The target is a bleomycin resistance protein from Pseudomonadota.

Target sequence: MSAARITDATPVLLVRDVVKAAAYYTDKLGFKSARFWGDPPTFTIMWRDGVALMLNQVGAGDQFRPNGAYDGRFSVYVDVTDADALHAEFQTKDADIVCAPEDQPYMMRGFQVRDLDGHLLGFGHDISRKT

Starting minibinder: HEEFLRRAEGAMDRMVDNEGGDVEQIIADFSLLKKLLLDFKAEQQPSDAEYIALKDAAYENFGIDAVIEAVEVILNR

This is the structural model for those sequences.
Amino acid sequence: MSAARITDATPVLLVRDVVKAAAYYTDKLGFKSARFWGDPPTFTIMWRDGVALMLNQVGAGDQFRPNGAYDGRFSVYVDVTDADALHAEFQTKDADIVCAPEDQPYMMRGFQVRDLDGHLLGFGHDISRKT
Amino acid sequence: HEEFLRRAEGAMDRMVDNEGGDVEQIIADFSLLKKLLLDFKAEQQPSDAEYIALKDAAYENFGIDAVIEAVEVILNR
């Protein structure tokens, strides 16, 4: 009997308006979404460079506070090949960049972006072997 | 690779046919698709760029034709 392994995880983010949220991820963060589910739409999958995250619209009258509402905490941490290059791209797209790329004590170089619903996304690449 | 294509098509077709937006079923079918892509990677050992292109082909519209094209690129190099 083989030992069990975790093989992947796909973040599912609550959003207030899935169409507007998807447009933000497309226009500002370079993700794509070709399909919505539900009529009216309530769900979509955003993808870029073979990486996916999901947007799930809350019901009418539902409230939520994303992790970012609690001392600026991440909803998602995204591994990237080059945080400086991605940051420059996001600047040209007018993303809501919270902080510029910095070398962090946990040996990642990264920056942070806020989405329409207040989710904080970290984007970083490993620098543990740069010396 | 014929078994990968058959199962991937099935998962993608169910996602496309899920017009009512049953989120748990969409997540389940997408999760199966990801497993199948990982199994294909383990068997065929594509480059990172080829694997990213394969995943993007699947995710673009969840249609088998784009996936077949990406698979053919990997298998015929």
């Amino acid at each position: 009997m083989s030992a069990a392994r975790i093989t992947d995880a796909t973040p599912v983010l609550l959003v207030r308006d899935v169409v507007k949220a998807a447009a933000y991820y497309t226009d500002k963060l370079g993700f794509k979404s070709a399909r919505f589910w539900g009529d009216p739409p309530t769900f979509t999958i955003m993808w870029r460079d073979g990486v996916a995250l999901m947007l799930n619209q809350v019901g009418a009258g539902d409230q939520f506070r994303p992790n970012g509402a609690y001392d600026g905490r991440f909803s998602v941490y995204v591994d990237v090949t080059d945080a400086d290059a991605l940051h420059a791209e996001f600047q040209t797209k007018d993303a809501d960049i919270v902080c510029a790329p910095e070398d962090q004590p946990y040996m990642m170089r990264g920056f942070q972006v806020r989405d329409l619903d207040g989710h904080l996304l970290g984007f970083g690449h490993d620098i543990s072997r740069k010396t | 690779h014929e078994e990968f294509l058959r199962r991937a098509e099935g998962a993608m077709d169910r996602m496309v046919d899920n017009e009512g937006g049953d989120v748990e079923q969409i997540i389940a079918d997408f999760s199966l698709l990801k497993k199948l892509l990982l199994d294909f990677k383990a068997e065929q050992q594509p480059s990172d760029a080829e694997y990213i292109a394969l995943k993007d082909a699947a995710y673009e519209n969840f249609g088998i034709d784009a996936v077949i094209e990406a698979v053919e690129v990997i298998l015929n190099r």

All structures and binding outcomes here are computed predictions, not measurements.

What does aspartate in place of the binder's Asn61, a loop residue that grazes target Arg35, do? The variant ranks better and becomes the working design, which each round builds on until another outranks it. Asp61 also only grazes Arg35, so the benefit may come from longer-range charge attraction.

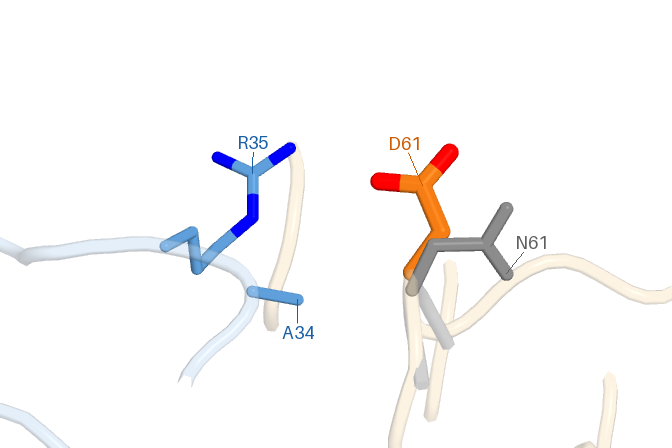
Aspartate in place of Asn61 near target Ala34 and Arg35, with the old side chain gray, the new one orange and target residues blue. The close-ups each come from a single predicted structure, whose polar contacts are dashed; the text counts only contacts that most of the models share.

Binder Lys55 in helix 3 rests against target Gly50 and hydrogen-bonds to its backbone, so how does threonine fare there? Predicted affinity is higher, and the replacement is kept. Thr55 touches Gly50 without the hydrogen bond, while binder Asp56 trades its own bond to Gly50 for a salt bridge with target Lys32. A shorter side chain may let this region settle more comfortably.

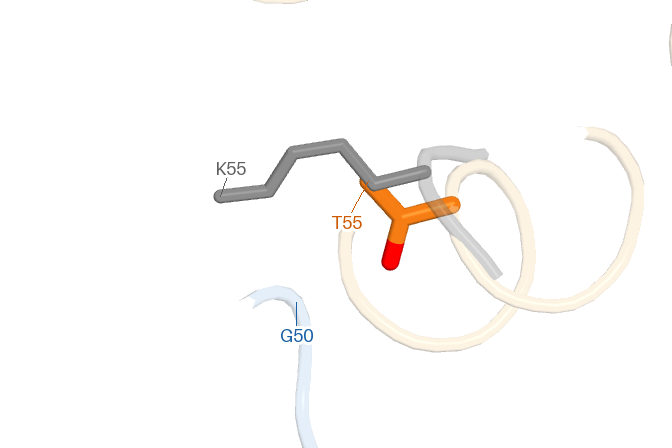
Threonine in place of Lys55, beside target Gly50.

What about leucine in place of the binder's Phe62, a loop residue lying against target Trp37? The ranking is about level, so phenylalanine stays. Leucine also meets Trp37, suggesting that this contact does not require an aromatic ring.

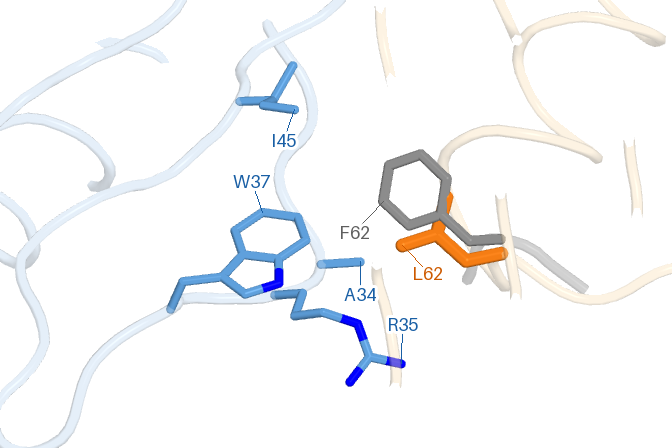
Leucine in place of Phe62, near target Ala34, Arg35, Trp37 and Ile45.

What if the binder takes leucine in place of Met15, lysine in place of Leu38, glycine in place of Gln45 and alanine in place of Pro46? Met15 in helix 1 contacts target Trp37, Leu38 in helix 2 contacts target Asp8, and the other two sit in a loop without lasting target contacts.

The set is predicted to stabilize the complex and is carried forward. Leu15 preserves the packing and backbone hydrogen bond with Trp37. Lys38 adds a salt bridge to Asp8 and a hydrogen bond to target Thr7's backbone, though binder Asp56 loses its salt bridge. This round cannot credit any single replacement.

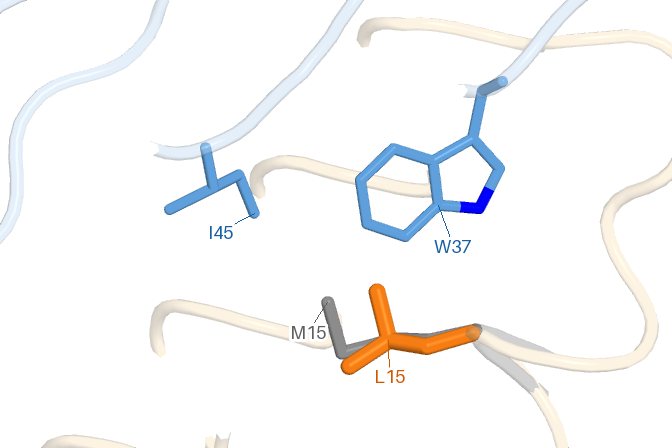
Leucine in place of Met15, near target Trp37 and Ile45.

How does the binder fare with proline in place of Leu15, asparagine in place of Phe30, glutamate in place of Lys34 and arginine in place of Lys38? Leu15 meets target Trp37, Phe30 in helix 2 covers target Ile45, Ala52 and Met54, and both lysines pair with target Asp8.

It ranks far worse, and no reliable bound arrangement emerges. Proline may disrupt helix 1, asparagine may suit the nonpolar patch poorly, and glutamate may repel Asp8.

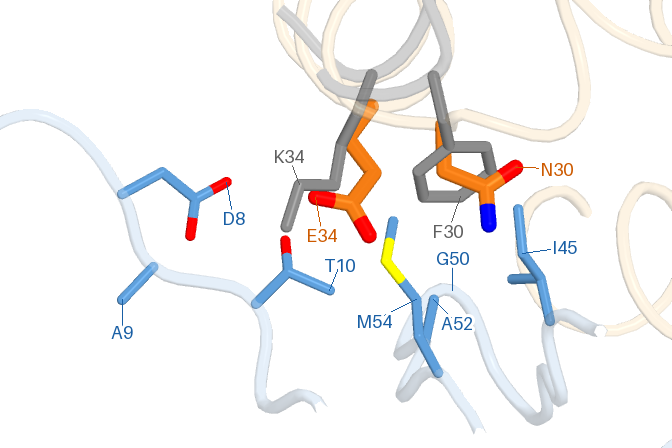
Asparagine in place of Phe30 and glutamate in place of Lys34, overlaid on the earlier pose near target Asp8, Thr10, Ile45, Ala52 and Met54.

What follows from threonine in place of the binder's Tyr59, which leans on target Trp47 from helix 3? Predicted affinity is lower. Thr59 still reaches Trp47, as binder Phe30 and Thr55 now do, but a small side chain probably cannot match the broad tyrosine ring.

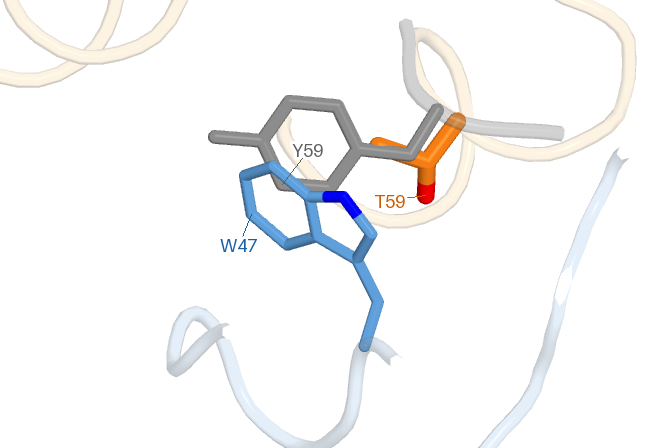
Threonine in place of Tyr59, beside target Trp47.

Binder Ile26 in helix 2 nestles against target Trp37 and Phe43, so what does methionine do in its place? It is predicted to destabilize the complex. Methionine has the same partners, so the contacts do not explain the loss, although its flexibility may carry a cost.

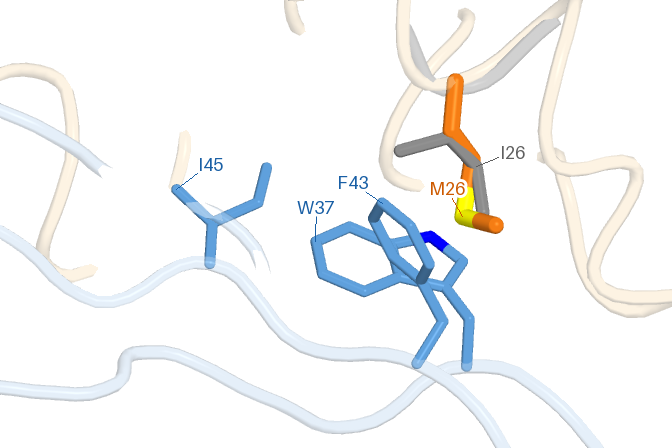
Methionine in place of Ile26, near target Trp37, Phe43 and Ile45.

How about serine in place of the binder's Gly20, a loop residue that brushes target Gly38? Predicted affinity is essentially unchanged, and glycine stays. Serine's contact is just as faint, probably too peripheral to matter.

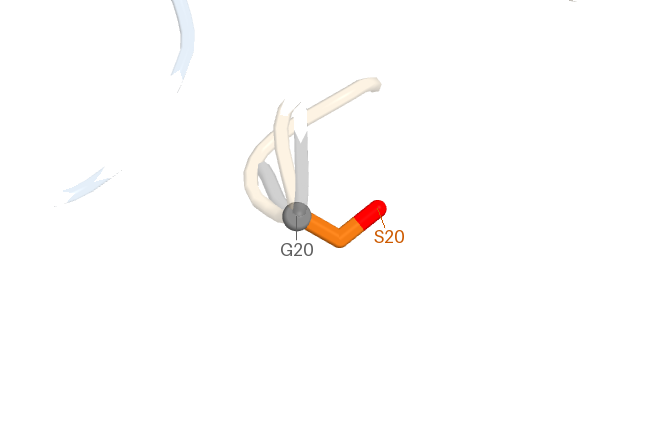
Serine in place of Gly20, with no target residue close enough to draw.

What happens with lysine in place of Gly21, leucine in place of Phe30, glutamate in place of Lys38 and serine in place of Phe62? In the working design, loop residue Gly21 skims target Trp37 and Gly38, Phe30 covers the nonpolar patch, Lys38 engages target Thr7 and Asp8, and Phe62 lies against target Ala34, Arg35 and Trp37.

Predicted affinity is far lower. Lys21 and Ser62 hold no steady contacts, Glu38 brings negative charge near Asp8, and Leu30 loses target Ala52 while gaining Trp37 and Phe43. Repulsion and lost packing may both contribute.

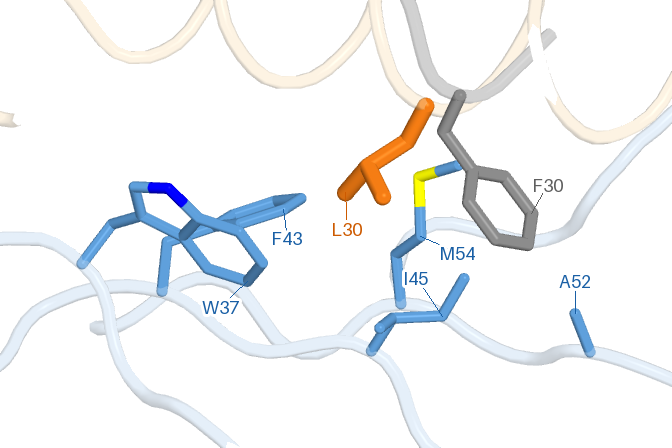
Leucine in place of Phe30, among target Trp37, Phe43, Ile45, Ala52 and Met54.

What comes of leucine in place of Val23, tyrosine in place of Lys34, asparagine in place of Ile52 and valine in place of Tyr59? In the binder's helix 2, Val23 touches target Phe43 and Lys34 bonds with target Asp8 and Thr10. In helix 3, Ile52 touches target Asp49 and Tyr59 meets target Trp47.

The variant ranks far worse. Tyr34 hydrogen-bonds to Asp8 and target Gly50's backbone, but the salt bridge and Thr10 bond are gone. The other replacements keep their partners. Losing the charge at 34 and the ring at 59 are plausible causes.

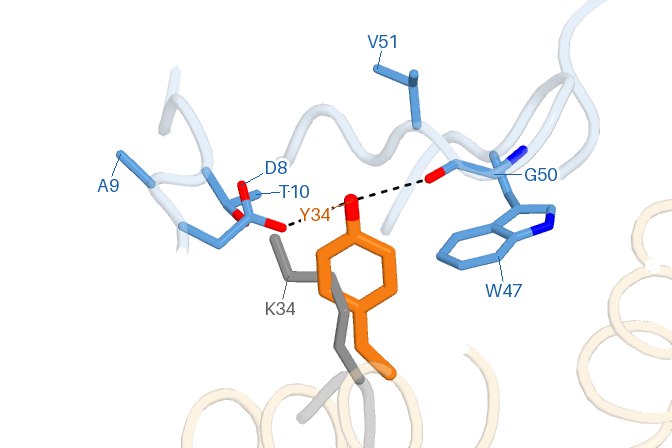
Tyrosine in place of Lys34, near target Asp8, Thr10, Trp47 and Gly50.

What does tyrosine do in place of the binder's Gly21, at the fringe of target Trp37 and Gly38? The ranking hardly moves, so glycine remains. Despite new backbone hydrogen bonds nearby, the tyrosine finds no lasting partner and may simply face solvent.

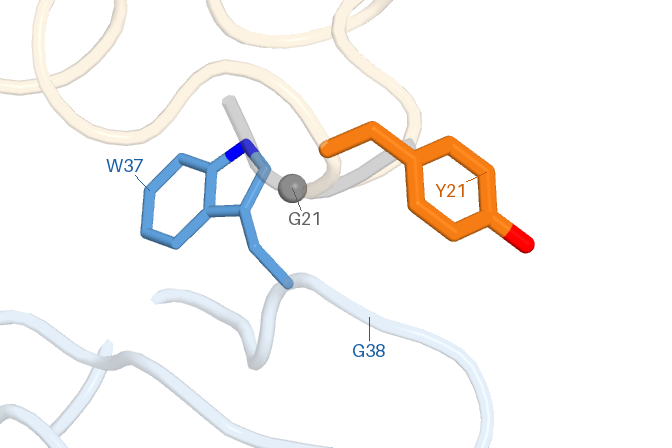
Tyrosine in place of Gly21, near target Trp37 and Gly38.

Binder Lys38 bonds with target Thr7 and Asp8, so how does alanine compare? Predicted affinity is about the same, and lysine is retained. Ala38 loses those contacts, which suggests they add little, perhaps because water competes for them.

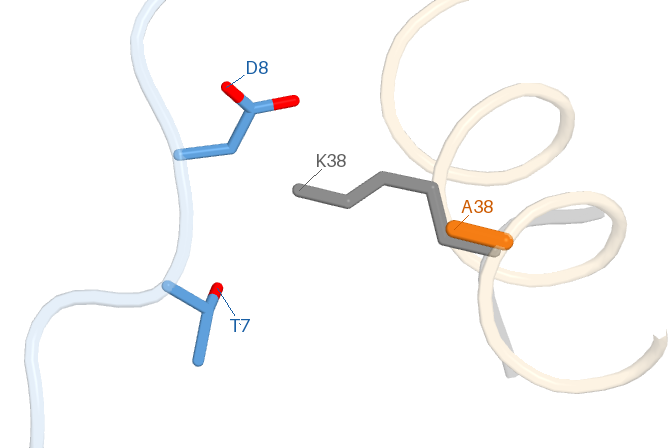
Alanine in place of Lys38, near target Thr7 and Asp8.

What is the effect of valine in place of the binder's Ile52, which touches target Asp49? The two rank about equally, and isoleucine stays. Valine keeps the contact, so the extra carbon appears dispensable.

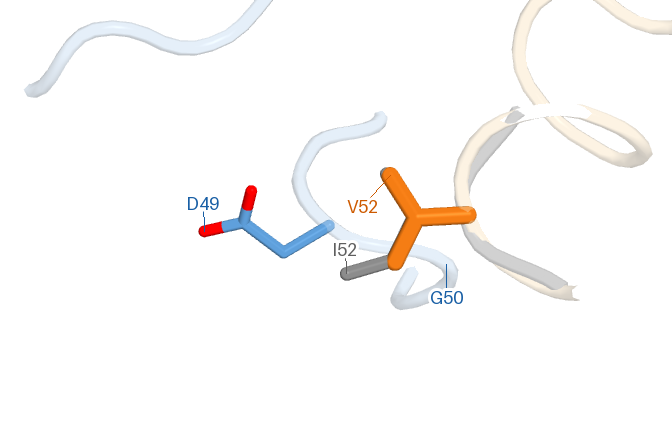
Valine in place of Ile52, beside target Asp49 and Gly50.

How does serine fare in place of the binder's Phe30, over target Ile45, Ala52 and Met54? It is predicted to destabilize the complex greatly. Serine scarcely reaches Ile45 and Met54, probably leaving this nonpolar stretch of the target's strands poorly covered.

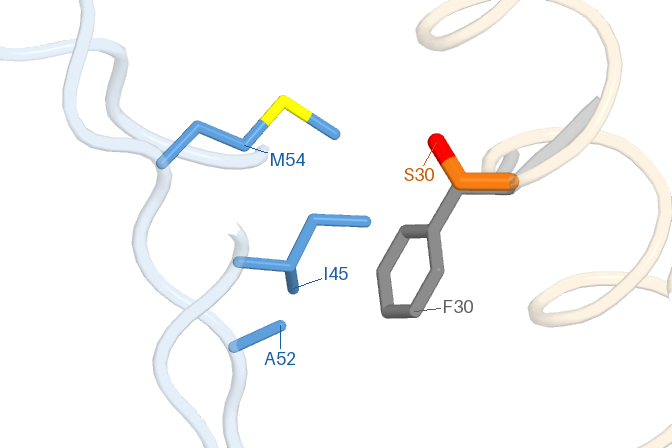
Serine in place of Phe30, facing target Ile45, Ala52 and Met54.

What if the binder carries asparagine in place of both Glu19 and Ile27, aspartate in place of Phe30 and phenylalanine in place of Tyr51? Loop residue Glu19 grazes target Gly38, Tyr51 in helix 3 grazes target Gly50, and Ile27 joins Phe30 against target Met54.

It ranks far worse, and the binder cannot be placed with confidence. Polar and charged groups facing the nonpolar patch are a likely cause, though the replacements' effects cannot be separated.

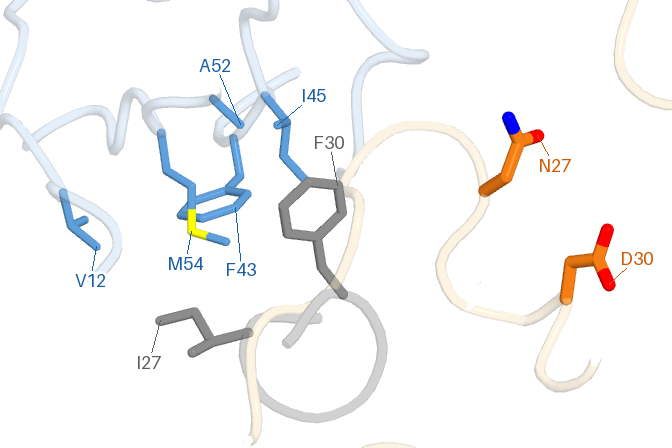
Aspartate in place of Phe30 and asparagine in place of Ile27, overlaid on the earlier pose near target Phe43, Ile45, Ala52 and Met54.

What results from tryptophan in place of the binder's Ile26, against target Trp37 and Phe43? Predicted affinity is lower. Trp26 keeps both partners and adds target Gly38, but binder Asn18 loses Trp37 and binder Lys38 loses its bond to target Thr7. Together with the methionine result, this suggests the site prefers isoleucine's compact, branched shape.

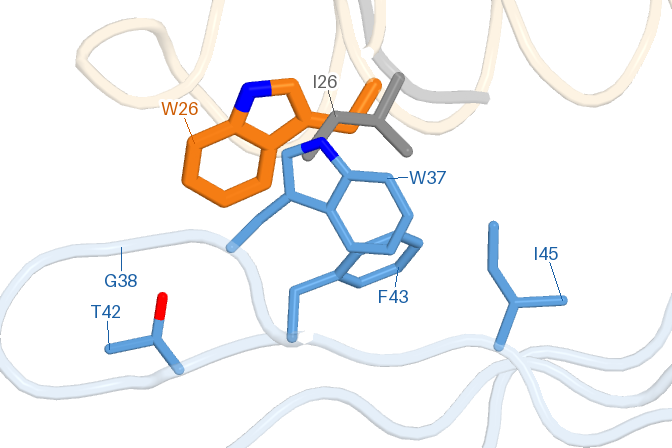
Tryptophan in place of Ile26, near target Trp37, Gly38 and Phe43.

How does the binder respond to lysine in place of Leu15, glutamine in place of Lys38, valine in place of Tyr59 and tyrosine in place of Phe62? Leu15 and Phe62 both contact target Trp37, Lys38 pairs with target Asp8, and Tyr59 rests on target Trp47.

The variant ranks far worse, with no dependable pose from which to read contacts. Poorer packing around both target tryptophans is one possible reason.

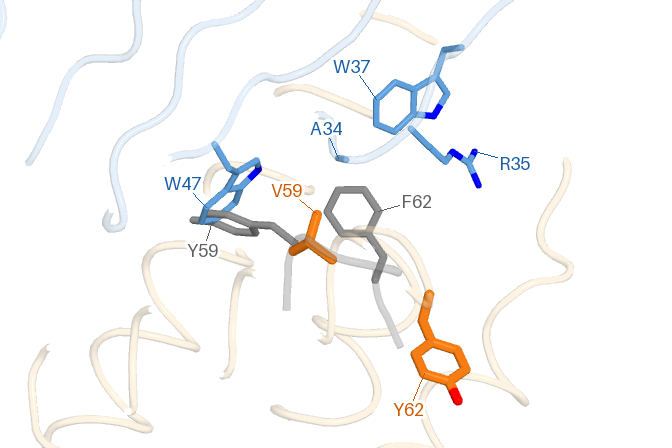
Valine in place of Tyr59 and tyrosine in place of Phe62, with target Ala34, Arg35, Trp37 and Trp47.

The best design overall comes from the fourth round and carries Leu15, Lys38, Gly45, Ala46, Thr55 and Asp61. It ranks far better than the start, and its interface is confidently predicted.

Final sequence: HEEFLRRAEGAMDRLVDNEGGDVEQIIADFSLLKKLLKDFKAEQGASDAEYIALTDAAYEDFGIDAVIEAVEVILNR

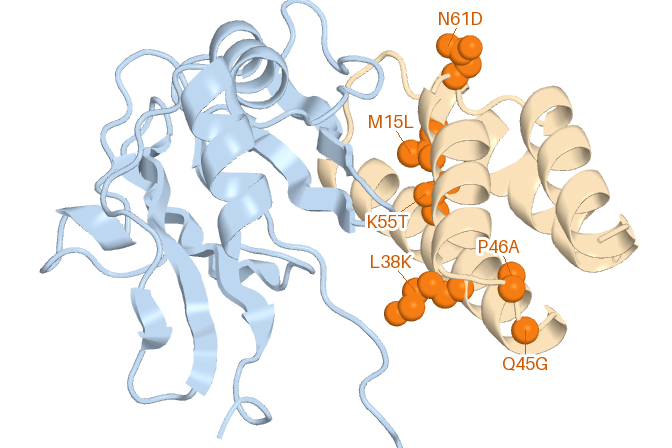
The final complex, with the target pale blue, the binder pale orange and side chains that differ from the start as orange spheres.

The predictions favor a binder that covers the target's nonpolar strand surface with well-fitted hydrophobic side chains. Single replacements support phenylalanine at binder position 30 over target Ile45, Ala52 and Met54, isoleucine at 26 against target Trp37 and Phe43, and tyrosine at 59 on target Trp47. They also favor threonine at 55 and aspartate at 61.

Nonpolar residues at binder positions 15, 27 and 62, and lysine at 34 facing target Asp8, also look useful, though that evidence comes mostly from combined replacements. Positions 20, 21, 38 and 52 tolerate the single changes tried. The predictions disfavor small or polar residues at 30, longer or bulkier ones at 26, loss of the ring at 59 and, less certainly, negative charge beside target Asp8.